# A nanobody against a Sutterellaceae NTP-binding protein

We begin with a 113-residue nanobody resting against a mostly helical face of an NTP-binding protein from Sutterellaceae, possibly just one domain of it.

Target: MKIDQETVTFEDIGHWEELAKRALGQSDAVFDCSGVRNADSALLALILKWLQQAQQQKLQAKIVNLPEGMWSLAKLYGVRELIRPYCEKTSTAQI

Starting nanobody: QVQLQESGGGLVQAGGSLRLSCAASGNTYSIDSMGWYRQAPGKEREFVAAIFSDGFAIYADSVKGRFTISRDNAKNTVYLQMNSLKPEDTAVYYCASNFGEYWGQGTQVTVSS

This is the structural model for those sequences.
Amino acid sequence: MKIDQETVTFEDIGHWEELAKRALGQSDAVFDCSGVRNADSALLALILKWLQQAQQQKLQAKIVNLPEGMWSLAKLYGVRELIRPYCEKTSTAQI
Amino acid sequence: QVQLQESGGGLVQAGGSLRLSCAASGNTYSIDSMGWYRQAPGKEREFVAAIFSDGFAIYADSVKGRFTISRDNAKNTVYLQMNSLKPEDTAVYYCASNFGEYWGQGTQVTVSS
């Protein structure tokens, strides 16, 4: 699924969770952050919720276009290693 | 400003259980998540668990299935139920809001073999 909103909030997180559920039901286990501009705890929560669901369905989860701010925030919060195995930083640099 | 007050630490035998509590006070409307970190002597502080305002919980792999975080939004309080405790769970446990925007004073948990 693709996030096409600059900021995810806890008020709209339920919308994104429903979209994530539908995408995973179609075996789409790619989380695309290309629309996001503001990294915050709501986006972090959504990513972690999505990862848990993808793992429960035994799909190969992949996160692409993670904002630089989210990577730094996840390191600051001590949860970077929970998402790092699923990030494709070097593959997002390919043309 | 947010103040966090922990309670429930102590000494317990391996295989035992403890329940930690953390009450938040002050400007609590700014809190999106609450959680727990721990630090053993000579080690870096590590993430244990967090719970978001909607009740979603995340856990470090080392505690999954043994620890349960919960939240009472009316009391601005989070709880950490720690079951099947192991000696490697021995640490100072810190409550944190918003992944470390505010910290509690810490409570010692000691698990004897």

Numbering is sequential along each chain, with no antibody scheme. Every structure and binding verdict here is computed, and none has been checked by experiment.

The nanobody's CDR1 meets target Phe10 through Asp32. In CDR2, Phe52, Phe56 and Ile58 cover target Phe10, Ala45, Leu48, Lys49 and Gln52, while Asp54 pairs with Lys49 but sits near like-charged Glu17. CDR3's Phe99 leans on target Leu44 and Tyr77, and framework Tyr37 and Phe47 reach Tyr77, Val79 and Leu82.

Each mutant carries swaps in the nanobody and is compared with the parent sequence, our best design up to that point.

## F52P

Under F52P, predicted binding is far worse. Phe52 lies against target Phe10 and Ala45, and with proline the model cannot place the nanobody reliably. Proline removes an aromatic surface and constrains the backbone, and either could be responsible.

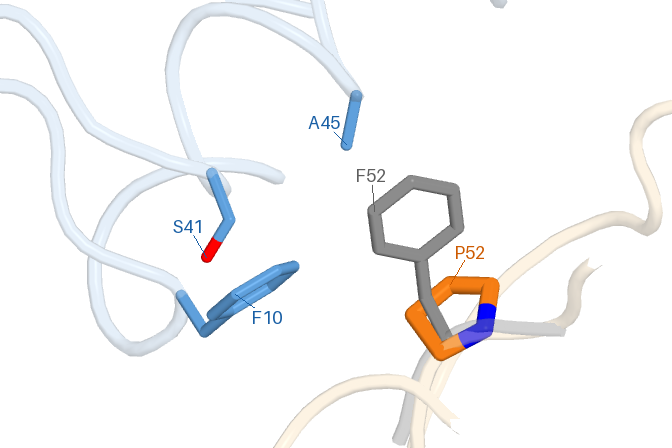
F52P overlaid on the parent's pose, with the old side chain gray, the new one orange, and target Phe10, Ser41 and Ala45 blue. Only one of the repeated predictions is pictured each time, with dashes for its possible hydrogen bonds; the discussion ignores those that don't recur across predictions.

## F52I, S53W, F56I, F99V

Next we look at F52I, S53W, F56I and F99V. The predicted call: sharply reduced binding. Three interface rings shrink to branched side chains, while Ser53, which has no stable contact, becomes bulky. No dependable pose emerges, and we cannot single out a culprit.

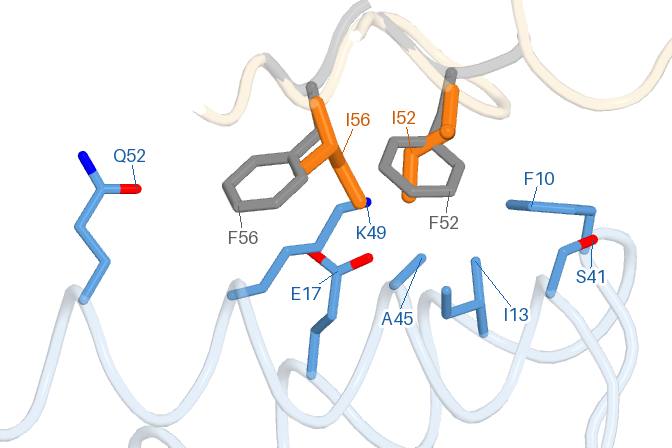
F56I and F52I overlaid on the parent's pose, near target Phe10, Ala45, Lys49 and Gln52.

## F56V

After F56V, predicted affinity is higher. Valine gives up the ring's contact with target Leu48 but keeps Lys49 and Gln52. Meanwhile, the nanobody's Ile58 reaches Gln52 and its Phe99 reaches Val79, suggesting that a smaller side chain lets its neighbors settle in. This becomes the parent sequence.

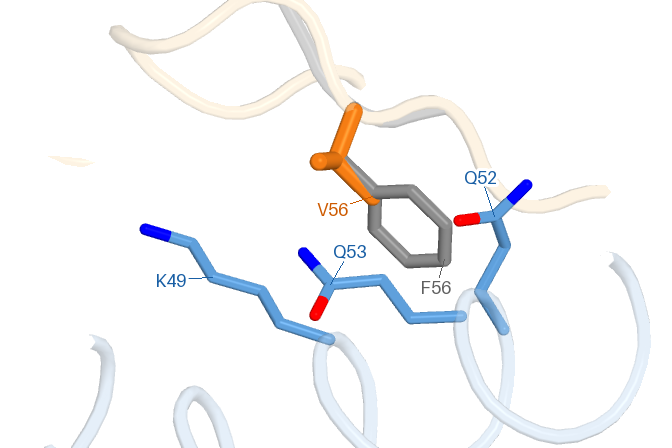
F56V beside target Lys49 and Gln52, with the old binder overlaid on the new pose.

## F99V

The F99V complex is predicted to hold together far less tightly than the parent's. Phe99 now spans target Leu48, Tyr77 and Val79, and valine leaves the placement uncertain. In this setting, it probably cannot fill the space the ring vacates.

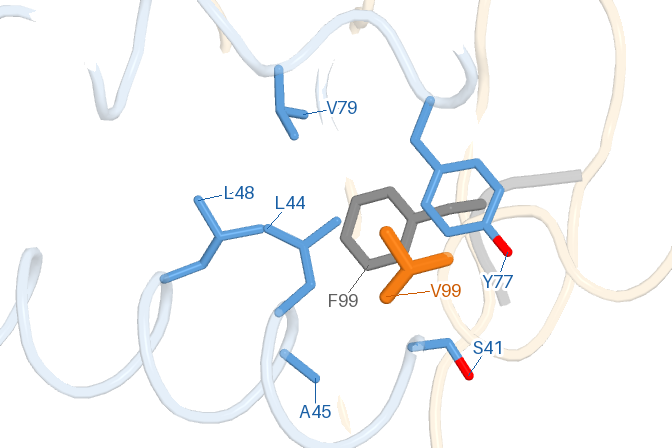
F99V among target Leu44, Leu48, Tyr77 and Val79.

## T28I, S33I, V56L, F99D

The set T28I, S33I, V56L and F99D is worth a look, because it severely impairs predicted binding. CDR1's Thr28 and Ser33 have no lasting contacts to lose, and leucine enlarges position 56. No convincing pose remains. Putting a charge into Phe99's hydrophobic patch is a plausible cause, though it is not isolated.

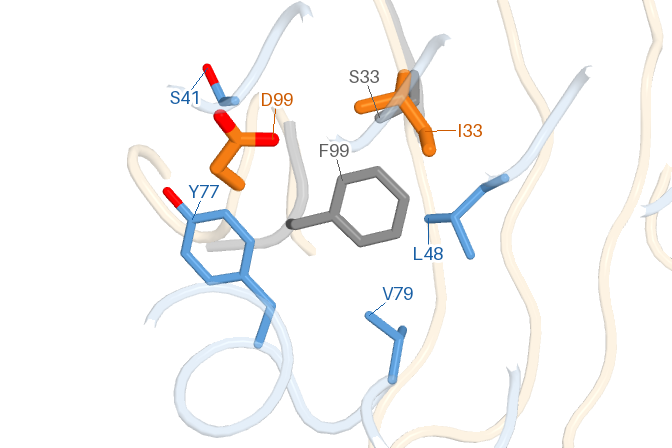
F99D and S33I overlaid on the parent's pose, near target Leu48, Tyr77 and Val79.

## D32Y, S33V, F99V, E101D

Under D32Y, S33V, F99V and E101D, predicted binding is better, and the pose shifts. Where Asp32 meets only target Phe10, tyrosine also covers Ile13, Glu17 and Ala45 and hydrogen-bonds to Glu17. Val99 sits against Leu44, Ala45 and Tyr77, Val33 grazes Ala45, and Asp101 gains a hydrogen bond to Ser41.

The nanobody's Asn98 picks up Phe10, while its Tyr37 stops leaning on Tyr77 and its Phe52 leaves Ala45. Notice that F99V, so costly alone, is accommodated here, perhaps because of the new pose. We carry all four swaps forward and credit them jointly.

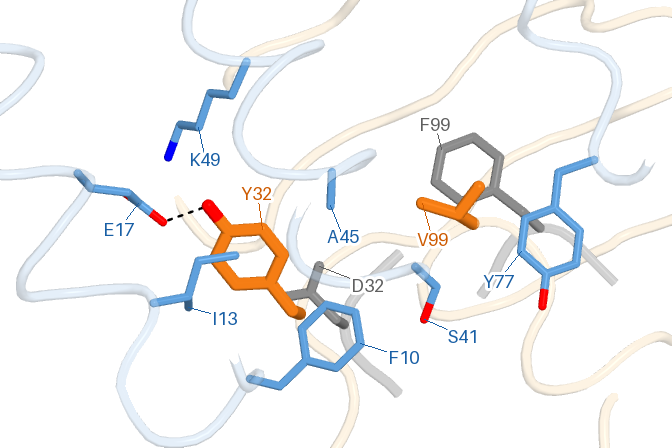
D32Y and F99V with target Phe10, Ile13, Glu17, Ala45 and Tyr77.

## A57Q

Now consider A57Q, in CDR2. The predicted call: enhanced binding. Alanine and glutamine both only brush target Gln52, so the contacts do not explain the gain. Gln57 joins the parent sequence.

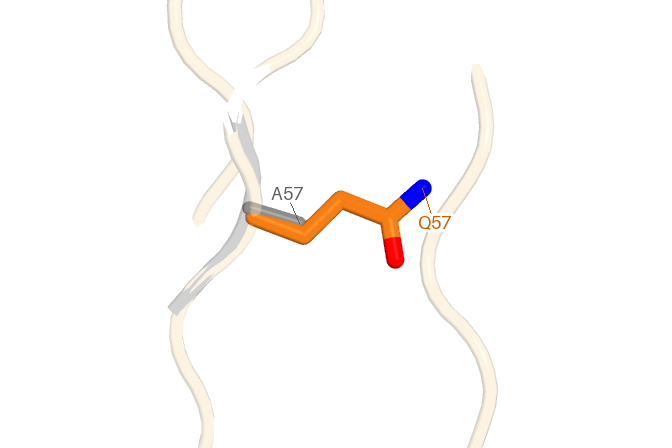
A57Q, with no target residue close enough to be drawn.

## Y32E, F52Y, N98L

After Y32E, F52Y and N98L, predicted affinity is much lower. Glu32 loses tyrosine's contacts and faces target Glu17, a likely repulsion. Tyr52 loses Leu48 but hydrogen-bonds to the backbone of Ala45 and Lys49, and Leu98 trades Phe10 for Tyr77.

The framework also loses two links: Glu44's salt bridge to target Lys75 and Phe47's backbone hydrogen bond to target Gly78. The new bonds evidently do not compensate.

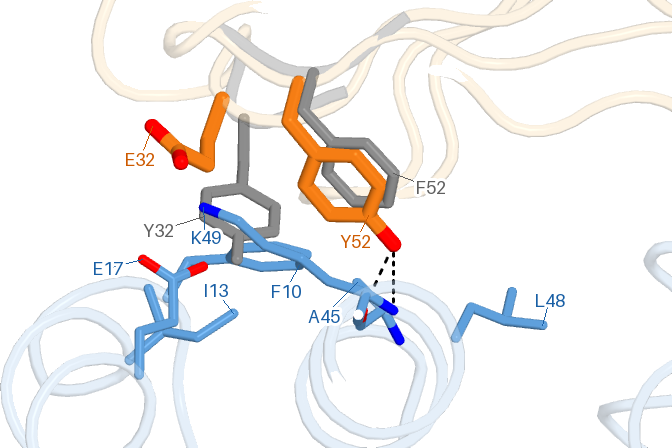
Y32E and F52Y near target Glu17, Ala45, Leu48 and Lys49.

## Y32V, V33I, Q57L, N98I

With Y32V, V33I, Q57L and N98I, the complex is expected to be much weaker than the parent's. The model finds no trustworthy pose. Positions 33 and 57 contribute little contact, so suspicion falls on losing Tyr32's reach and changing Asn98 beside target Phe10.

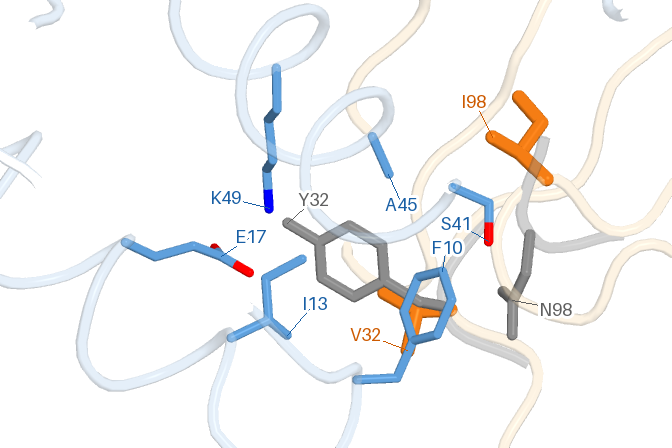
Y32V and N98I overlaid on the parent's pose, near target Phe10, Ile13 and Glu17.

## Y32W, V99L, G100S, D101Y

The combination Y32W, V99L, G100S and D101Y deserves a look, because it greatly impairs predicted binding. Trp32 adds contact with target Lys49, Leu99 adds Leu48, and Ser100 presses on Tyr77, which glycine only skims.

But the hydrogen bonds from positions 32 and 101 to target Glu17 and Ser41 disappear. So does Phe47's bond to Gly78, although framework Tyr37 gains one to Tyr77's backbone. Extra bulk seems a poor substitute for those polar links.

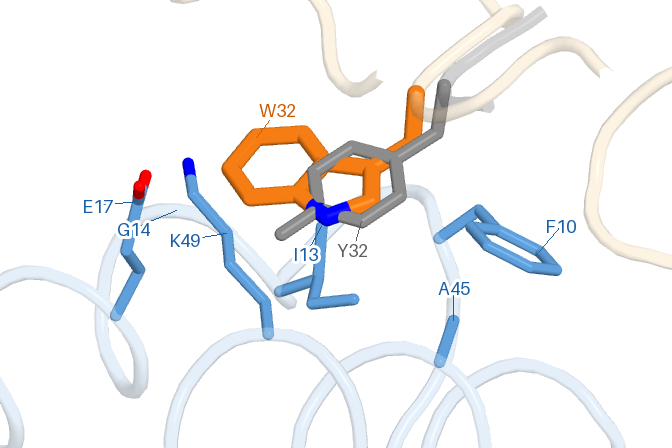
Y32W beside target Phe10, Ile13, Glu17, Ala45 and Lys49.

## Q57Y

Under Q57Y, predicted binding is essentially unaffected. Tyrosine, like glutamine, only grazes target Gln52, so its ring apparently finds nothing more to grip. We keep Gln57.

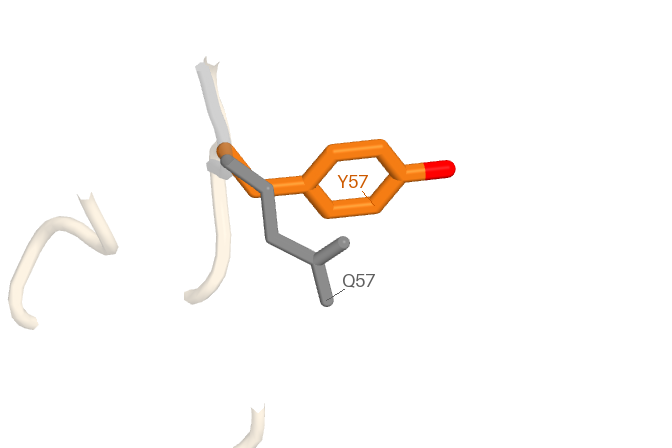
Q57Y, with no target residue near enough to appear.

## Y32F, D54Y, I58L, G100D

We turn to Y32F, D54Y, I58L and G100D. The predicted call: greatly reduced binding, with no reliable pose. Phe32 lacks the hydroxyl for target Glu17, and Tyr54 cannot form a salt bridge with Lys49. Leu58 reshapes the contact with Leu48 and Gln52, while Asp100 brings charge near Tyr77. Their separate effects remain unknown.

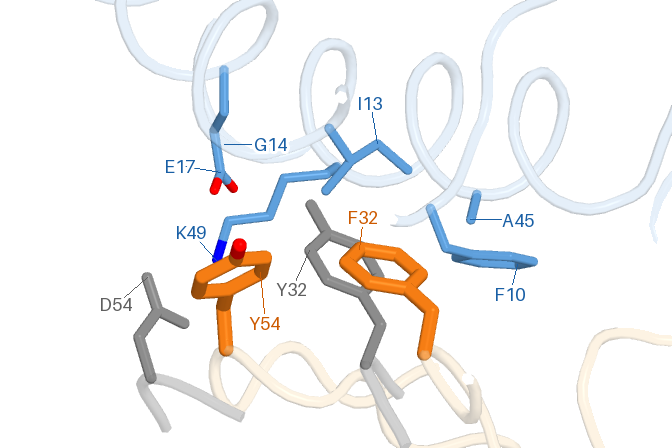
Y32F and D54Y near target Phe10, Glu17 and Lys49.

## Y32D, N98L, V99P

After Y32D, N98L and V99P, predicted affinity is far lower. The model cannot settle on a placement. Aspartate returns to position 32, probably unwelcome near target Glu17. Leucine alters the contact with Phe10, and proline may distort CDR3 where Val99 meets Leu44, Ala45 and Tyr77.

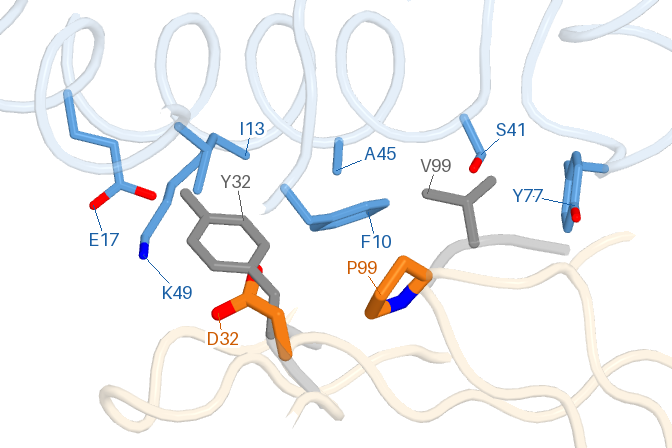
Y32D and V99P near target Phe10, Glu17, Ala45 and Tyr77.

## V99N

The V99N complex is modelled as binding far less tightly than the parent's. Asparagine hydrogen-bonds to target Ser41's backbone and, through its own backbone, to Tyr77. Yet it loses Leu44 and Ala45, and the framework links to Lys75 and Gly78 break. This single swap suggests that hydrophobic fit matters more here than added hydrogen bonds.

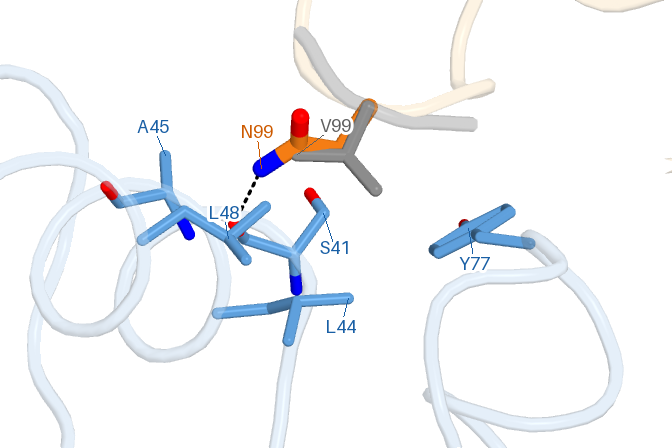
V99N among target Ser41, Leu44, Ala45 and Tyr77.

## Y29S, S53K, I58L

The trio Y29S, S53K and I58L merits a look, because it improves predicted binding. Positions 29 in CDR1 and 53 in CDR2 make no consistent contact before or after, and Leu58 covers target Leu48 and Gln52 just as isoleucine does. The contacts leave the gain unexplained. All three enter the parent sequence.

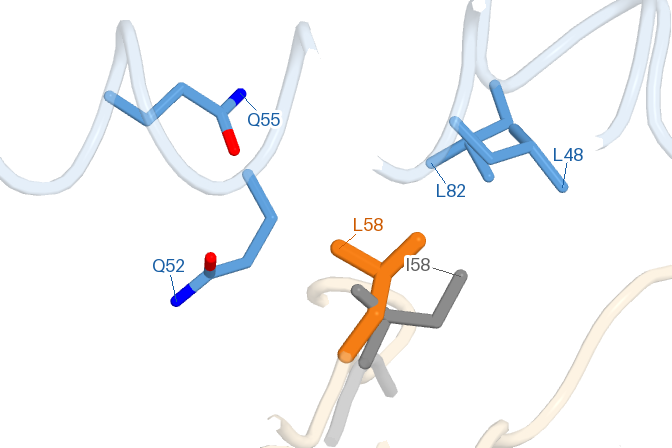
I58L beside target Leu48, Gln52, Gln55 and Leu82.

## Y32K, D54E, L58A, G100D

Under Y32K, D54E, L58A and G100D, predicted binding is much worse. Lysine might pair with target Glu17, but it lacks tyrosine's ring. Glu54 lengthens the partner of Lys49, Ala58 offers little to Leu48, and Asp100 adds charge near Tyr77. Without a credible pose, we cannot apportion blame.

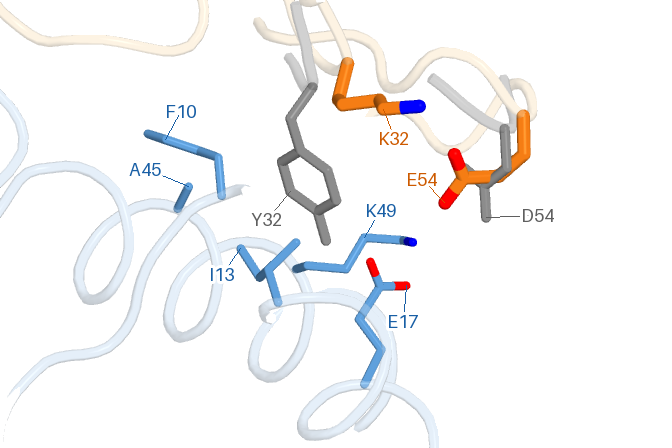
Y32K and D54E overlaid on the parent's pose, near target Phe10, Glu17 and Lys49.

## V56R, N98Y, G100F

Now take V56R, N98Y and G100F. The predicted call: steeply reduced binding, with the placement unresolved. Arg56 would bring positive charge beside target Lys49, and new rings in CDR3 may crowd Phe10 and Tyr77. Both explanations are inferences.

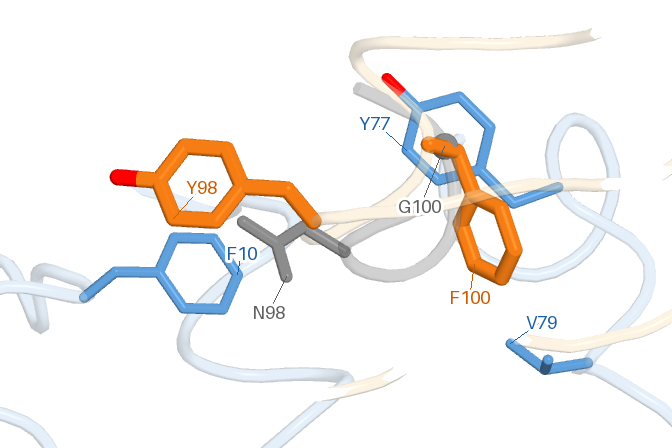
N98Y and G100F overlaid on the parent's pose, near target Phe10, Tyr77 and Val79.

## The resulting design

Our best design carries Y29S, D32Y, S33V, S53K, F56V, A57Q, I58L, F99V and E101D. It is predicted to bind far better than the starting nanobody, with a confidently modelled interface.

Final sequence: QVQLQESGGGLVQAGGSLRLSCAASGNTSSIYVMGWYRQAPGKEREFVAAIFKDGVQLYADSVKGRFTISRDNAKNTVYLQMNSLKPEDTAVYYCASNVGDYWGQGTQVTVSS

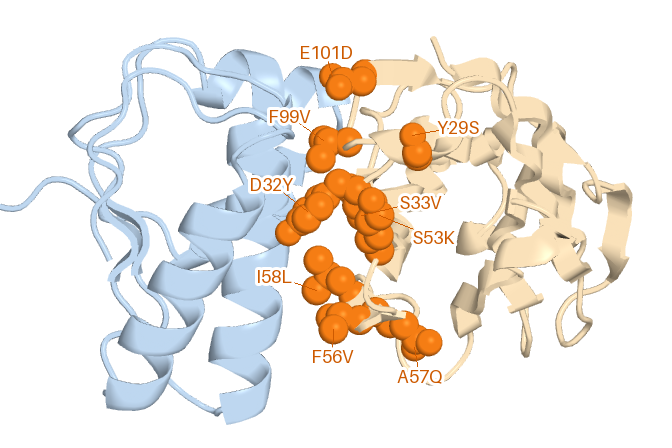
The final complex, with the target pale blue, the nanobody pale orange, and side chains changed from the start as orange spheres.

## What this target wants

The predictions favor a hydrophobic center with well-placed polar partners around it. Tyr32 offers a ring to target Phe10, Ile13 and Ala45 and a hydroxyl to Glu17. Every mutant replacing it fares much worse, though always with other swaps present.

Along the target helix bearing Leu48, Lys49 and Gln52, they favor aromatic Phe52, compact Val56, aliphatic Leu58 and acidic Asp54. In CDR3, position 99 needs a hydrophobic side chain matched to the pose, here valine against Leu44, Ala45 and Tyr77. Around it, Asn98 meets Phe10, Gly100 stays small and Asp101 bonds to Ser41.

The framework matters too: Glu44 pairs with target Lys75 and Arg80, Phe47 holds Gly78, Val79 and Leu82, and Trp103 rests on Tyr77.

The predictions argue most directly against proline at 52 and asparagine at 99. More tentatively, they discourage acid at 32, charge at 56 or 99, and added bulk in CDR3 at the expense of the surrounding polar links.